The target is a WSC domain-containing protein from Nectriaceae, possibly one domain of it: MKISFVPLAFVAALAGFGEARNCTPKLDHCGHFLLDIGKYYSTISDELTRATKATCFKKSQINDALFSCGPNGTIKFKKYCKNGCQVGAMGKHDYCWT

The starting binder is a nanobody, numbered sequentially along its chain: EVQLVESGGGLVQAGGSLRLSCAASGSISNVKYIGWYRQAPGKQRVVVASISPGRPIKYSNSVKGRFTISRDNAKNTVYLQMNSLKPEDTAVYYCWLIYGPRDEYWGQGTQVTVSS

The two are predicted to dock like this:
Amino acid sequence: MKISFVPLAFVAALAGFGEARNCTPKLDHCGHFLLDIGKYYSTISDELTRATKATCFKKSQINDALFSCGPNGTIKFKKYCKNGCQVGAMGKHDYCWT
Amino acid sequence: EVQLVESGGGLVQAGGSLRLSCAASGSISNVKYIGWYRQAPGKQRVVVASISPGRPIKYSNSVKGRFTISRDNAKNTVYLQMNSLKPEDTAVYYCWLIYGPRDEYWGQGTQVTVSS
Repeated sequence: MKISFVPLAFVAALAGFGEARNCTPKLDHCGHFLLDIGKYYSTISDELTRATKATCFKKSQINDALFSCGPNGTIKFKKYCKNGCQVGAMGKHDYCWT
Repeated sequence: EVQLVESGGGLVQAGGSLRLSCAASGSISNVKYIGWYRQAPGKQRVVVASISPGRPIKYSNSVKGRFTISRDNAKNTVYLQMNSLKPEDTAVYYCWLIYGPRDEYWGQGTQVTVSS
């Protein structure tokens, strides 16, 4: 029995055009993926400032930071990906290249 | 909807080469993320190489220096040149594309078998 699911993929595609899509709770996401799905720039900047105490960030720092996703689209900084951040398959964590 | 078709797999002796192709039914010029994954028997599907637009090309450590990912936007095709093949490279190889927020596509896979 497989419940893996074309419906979920279709919903994601439709929701993606509607602006401000929230990240998926309990999954890790790359900064550049968060920027693709919604209006995450200020949220990323605020969280990086909280976690690192810096006030300015390079494009690579934003794009290649890894965040955990919480309820209602909240995020928490996990780490910078030294070798870049890879978007994972649907329903799987994003991760750092080693 | 985009369809992906992998080709170029087969049986090859260790030390040999294969070139995989992944033909997309739509334009890949606007794709956000592109890569090749593989799944060995009894293992989880894992990333092998990535050639996402605007991002550096990346390889898993197990294939670095032996495999080369490339793409041809005019032909809507992604390639994986596999050299110095080892029995450990035996797997089903899948191409993978994401065009936008969770708009993900996988090919059917192509079998690569490397005999010793």

All structures here are computed, and every effect on binding reflects how a structure prediction model judges the interface, with nothing measured.

The first mutant has aspartate in place of Tyr33 in the binder's CDR1 and leucine in place of Ile98 in CDR3. Tyr33 hydrogen bonds to the target's His32 and Asp36 and rests against His32 and Val87, while Ile98 only grazes the target's Val87 and Gly88. The mutant scores far below its parent, the best design so far, and is dropped. It has no reliable placement on the target. Aspartate removes a ring and would bring a negative charge near target Asp36, a plausible cost, although the two mutations are not separated here.

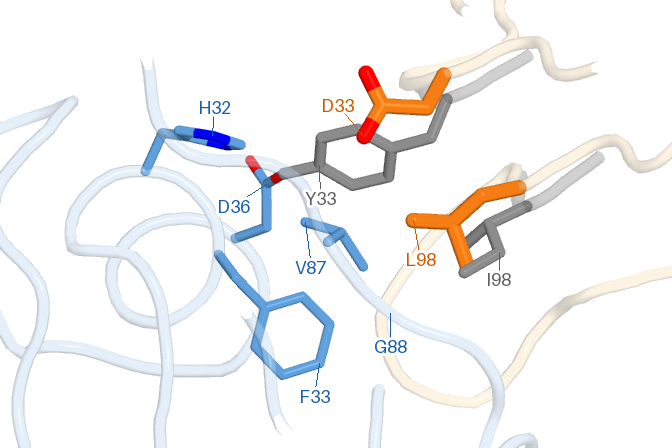
Aspartate in place of Tyr33 and leucine in place of Ile98, laid onto the parent's pose, with old side chains gray, new ones orange, and target His32, Phe33, Asp36, Val87 and Gly88 blue. Only one of the repeated predictions is pictured each time, with dashes for its possible hydrogen bonds; the text counts only contacts that most of the models share.

Now take serine in place of Tyr33 alone, changing the residue that spans the target's His32, Asp36 and Val87. The predicted effect is strongly negative, and the binding geometry becomes uncertain. Serine keeps a hydroxyl, but probably holds it too close to the backbone to reach the same partners, and it offers little surface for packing.

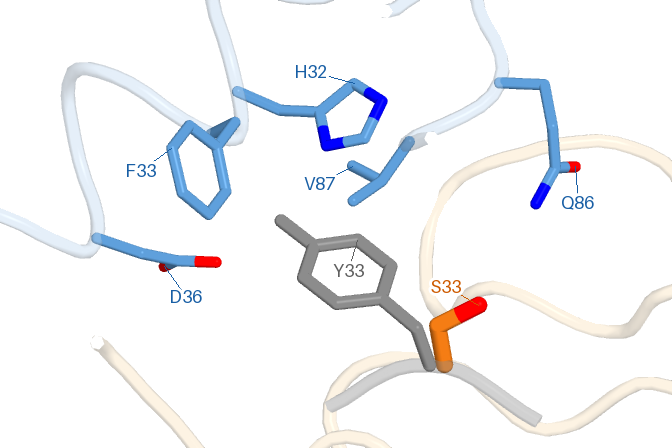
Serine in place of Tyr33, laid onto the parent's pose, with target His32, Phe33, Asp36, Gln86 and Val87.

In CDR2, a mutant has proline in place of Ser50, which lies against the target's Trp97. The calculation strongly disfavors it, and no dependable complex emerges. Proline lacks a backbone NH and restricts the chain's shape, so it may distort this part of the binding surface.

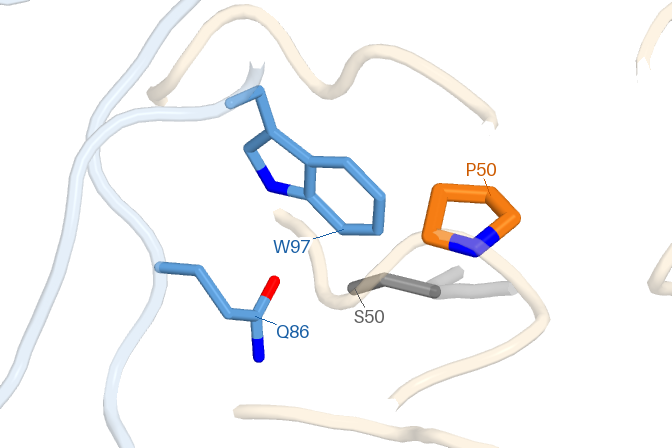
Proline in place of Ser50, superimposed on the parent's pose, with target Gln86 and Trp97.

Back in CDR1, consider histidine in place of Tyr33, the hydrogen bond partner of target His32 and Asp36. This scores below the parent, though by less than serine does. Its contacts cannot be assigned with confidence. An aromatic ring may preserve some packing, while histidine's shorter reach probably prevents it from reproducing tyrosine's hydrogen bonds.

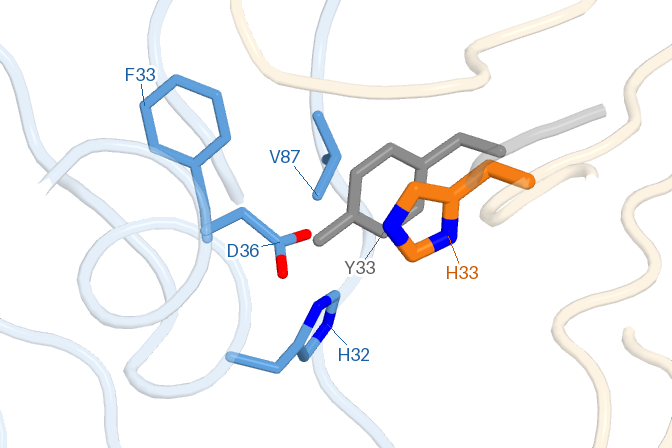
Histidine in place of Tyr33, with target His32, Phe33, Asp36 and Val87.

The next mutant combines leucine in place of Tyr33, glycine in place of Ser50 and glycine in place of Arg55. Tyr33 and Ser50 have the contacts already described, and Arg55, in CDR2, forms a salt bridge with target Asp64, packs and hydrogen bonds with His32, and bonds to the backbone of Cys85. The result falls far below the parent, without a trustworthy binding position. Three contacting side chains are replaced at once, and two glycines may also loosen CDR2, so the loss cannot be assigned to any one mutation.

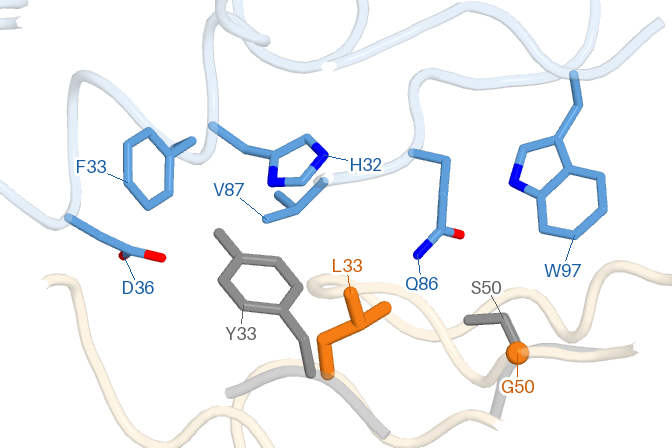
Leucine in place of Tyr33 and glycine in place of Ser50, laid onto the parent's pose, with target His32, Phe33, Asp36, Gln86, Val87 and Trp97.

Methionine in place of Tyr59 changes a CDR2 residue that only brushes the target's Trp97. The predicted effect is negative, and the starting design remains the parent. The mutant's placement is uncertain, and so faint an original contact does little to explain the loss.

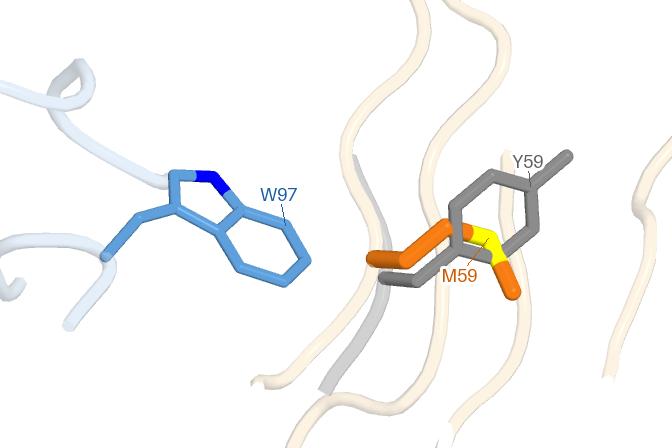
Methionine in place of Tyr59, with target Trp97.

In CDR3, arginine in place of Gly100 adds a long, positive side chain at a position with no consistent target contact. This mutant scores above the parent and replaces it. Arg100 finds no steady partner either, but neighboring Pro101 gains packing against target Phe33, while binder Arg55 loses its bond to the backbone of target Cys85. The benefit may be indirect, since replacing a flexible glycine can change which shapes a loop prefers.

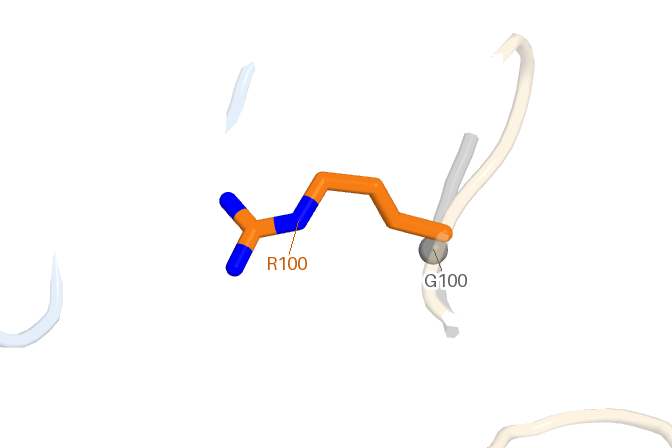
Arginine in place of Gly100, with no target residue near enough to be drawn.

With Arg100 carried forward, the next mutation is glutamine in place of Ser52, a CDR2 residue that does not regularly touch the target. The score is essentially unchanged, so the parent stays. Gln52 nevertheless hydrogen bonds to the backbone of target Cys85 and Val87 and lies along Gln86, and binder Ser50 gains a hydrogen bond to that same Gln86. New contacts need not bring a net gain, perhaps because polar groups must give up water to make them.

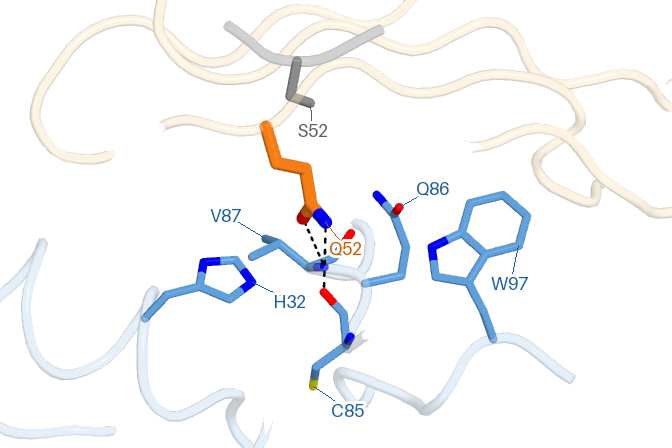
Glutamine in place of Ser52, with target His32, Cys85, Gln86, Val87 and Trp97.

Another mutant carries glutamate in place of Ser50, arginine in place of Tyr59 and lysine in place of Arg102. Ser50 packs against target Trp97, Tyr59 skims it, and Arg102 in CDR3 sits against the like-charged target Arg21. The combination is heavily disfavored, and the model cannot place it reliably. A larger, charged residue at position 50 may fit poorly beside the tryptophan, but either of the other mutations could contribute.

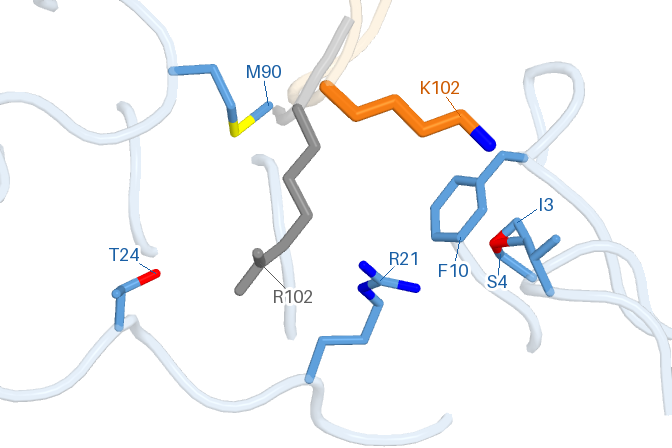
Lysine in place of Arg102, with target Ile3, Ser4, Phe10, Arg21, Thr24 and Met90.

Next comes valine in place of Tyr33, which in this parent still bonds to target His32 and Asp36 and packs against His32 and Val87. The mutant scores far below the parent, with no well-defined binding mode. Valine's side chain cannot hydrogen bond and is much shorter, so it presumably gives up an anchor on which this parent depends.

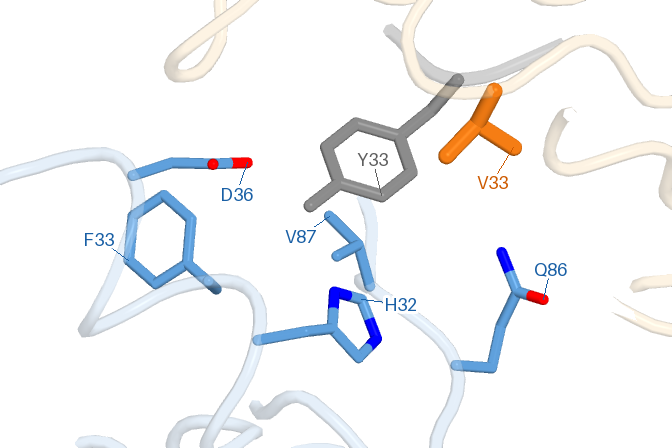
Valine in place of Tyr33, with target His32, Phe33, Asp36, Gln86 and Val87.

Now combine valine in place of Tyr33, glutamine in place of Ser52 and leucine in place of Ile98. In the parent, Tyr33 links the target's His32 and Asp36 to its Val87, Ser52 has no steady partner, and Ile98 lightly touches target Val87 and Gly88. The predicted effect is positive, and all three mutations pass into the new parent.

Val33 keeps only the packing against target Val87. Gln52 hydrogen bonds to the backbone of target Cys85 and Val87, and both bonds to and packs against Gln86, which also gains a hydrogen bond with binder Ser50. Binder Trp96 picks up target Gly88 and Ala89, while binder Glu104 loses its contact with Ala89. On the same parent, valine alone is very costly and glutamine alone is neutral, so these mutations appear to depend on one another. One reading is that Gln52 supplies an alternative anchor, and a smaller residue at 33 lets the binder settle against the target loop. The share due to Leu98 is unknown.

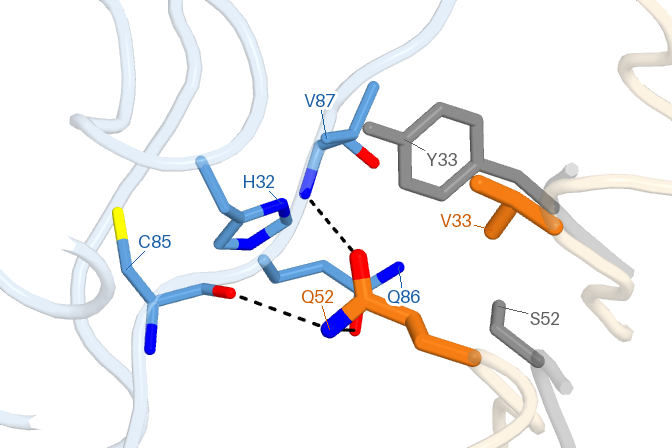
Valine in place of Tyr33 and glutamine in place of Ser52, with the old binder laid onto the new pose beside target His32, Cys85, Gln86 and Val87.

On this parent, a mutant has phenylalanine in place of Ser50 and proline in place of Arg55. Ser50 now hydrogen bonds to target Gln86, and Arg55 lies against target His32 and pairs with Asp64. The calculation strongly disfavors the pair and leaves the complex poorly defined. Phenylalanine may crowd a site suited to a small polar residue, and proline cannot make the salt bridge, so either could be responsible.

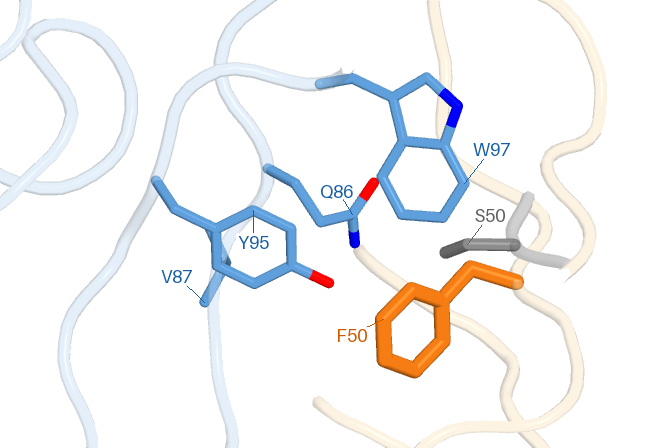
Phenylalanine in place of Ser50, with target Gln86, Val87, Tyr95 and Trp97.

Consider serine in place of Tyr59 together with phenylalanine in place of Tyr99. The former tyrosine makes only glancing contact with target Trp97, and the latter, in CDR3, has no stable contact. The mutant scores above the parent, and both mutations are kept. Ser59 still just brushes Trp97 and Phe99 remains without a partner, but binder Lys32 in CDR1 now packs against target Asp36. A small adjustment of the loops is possible, though the contacts do not reveal which mutation helps, or why methionine at 59 is disfavored in the starting design.

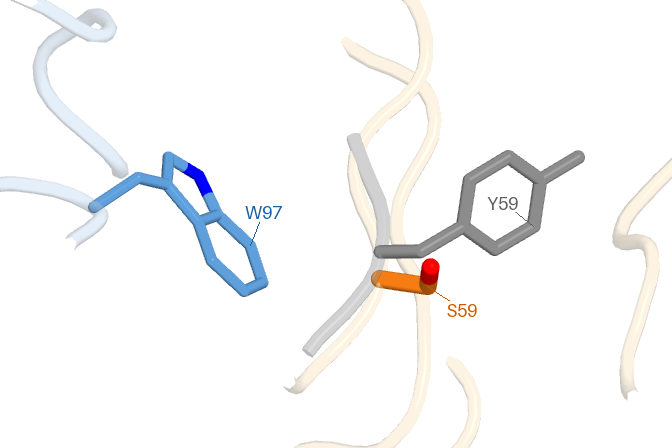
Serine in place of Tyr59, with target Trp97.

Serine in place of Pro53 alters a CDR2 residue that sits next to Gln52 and has no persistent contact of its own. The calculation favors this mutant, which becomes the parent. Ser53 makes no steady contact either, so the contacts do not explain the gain. Releasing proline's backbone constraint might let the loop sit more comfortably.

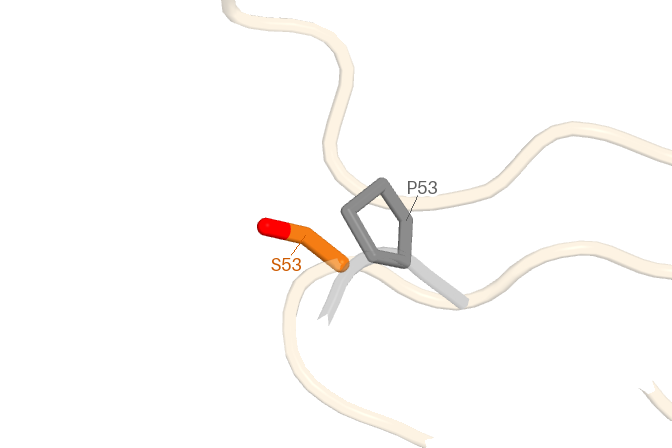
Serine in place of Pro53, with no target residue close enough to show.

In CDR3, a mutant has valine in place of Leu98 and glutamate in place of Arg102. By now Leu98 packs against target Met90, while Arg102 hydrogen bonds to the backbone of target Asn22 and rests on Ile37. The predicted effect is negative, and neither mutation is kept. Val98 has no steady contact, whereas Glu102 forms a salt bridge with target Arg21 and packs against it and Met90. Elsewhere, binder Arg55 gains contact with target Asn63 but loses its salt bridge to Asp64, binder Pro101 gains target Phe33, and binder Lys32 loses target His32 and Asp36. The new charge pair apparently does not repay the losses across the interface.

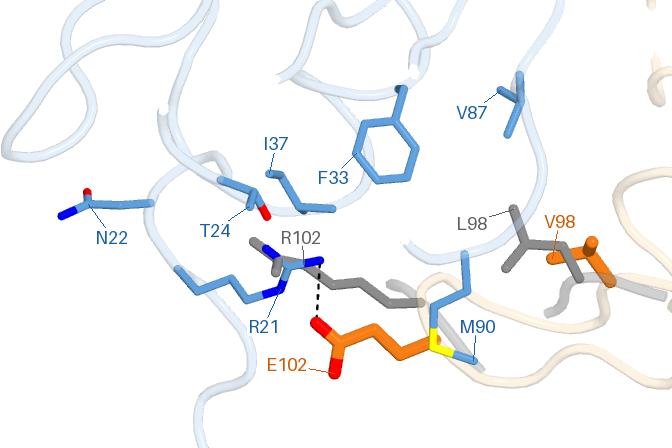
Glutamate in place of Arg102 and valine in place of Leu98, with target Arg21, Asn22, Thr24, Phe33, Ile37, Val87 and Met90.

Asparagine in place of Gln52 shortens by one carbon the side chain that engages target Gln86 and the backbone of Cys85 and Val87. This mutant scores far below the parent. Asn52 still hydrogen bonds to Gln86 and now touches target His32, but both backbone bonds are gone. Binder Lys32 also loses its bond to target His32, and binder Arg100 loses the packing and salt bridge it has by now formed with target Asp36. Binder Pro101 gains contact with target Phe33, and binder Arg102 comes near the like-charged target Arg21. Since the amide group is the same, reach is the likely explanation.

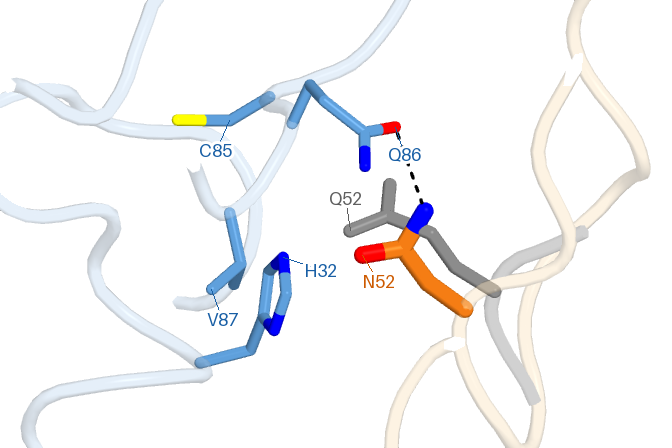
Asparagine in place of Gln52, with target His32, Cys85, Gln86 and Val87.

The best design overall is therefore the parent carrying Val33, Gln52, Ser53, Ser59, Leu98, Phe99 and Arg100. It scores far above the starting design, and its interface is predicted with confidence.

Its sequence is: EVQLVESGGGLVQAGGSLRLSCAASGSISNVKVIGWYRQAPGKQRVVVASIQSGRPIKSSNSVKGRFTISRDNAKNTVYLQMNSLKPEDTAVYYCWLLFRPRDEYWGQGTQVTVSS

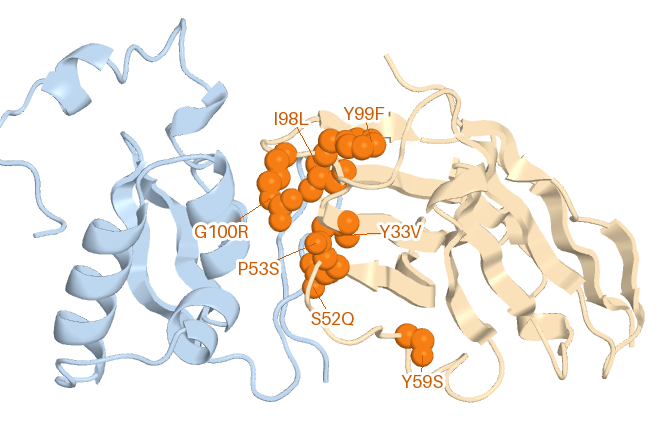
The whole final complex, with the target pale blue, the binder pale orange and the side chains that differ from the start as orange spheres.

The predictions favor a binder that holds the target loop from Cys85 to Met90 with both hydrogen bonds and packing. Binder position 52 calls for glutamine, long enough to reach the loop's backbone, and position 50 suits a small polar serine directed at target Gln86. Binder Trp96 and Trp106 cover the target's Gly88 and Ala89 between them, while binder Leu98 and Glu104 meet its Met90. Nearby, binder Val47 and Lys58 pack against target Trp97. The target's acidic helical residues are met by positive side chains, with binder Lys32 and Arg100 at Asp36 and binder Arg55 at Asp64, while binder Pro101 and Arg102 lie against target Ile37. Several of these positions are never mutated, so their roles rest on modelled contacts alone. Serine is also favored over proline at binder position 53, despite having no steady contact.

Binder position 33 depends on context: tyrosine is preferred to every replacement tried while Ser52 is present, and valine is favored only in company with Gln52 and Leu98. The calculations argue against shortening Gln52 or putting proline at 50, and they disfavor every combination tried that replaces Ser50, Arg55 or Arg102, even one that gains a salt bridge.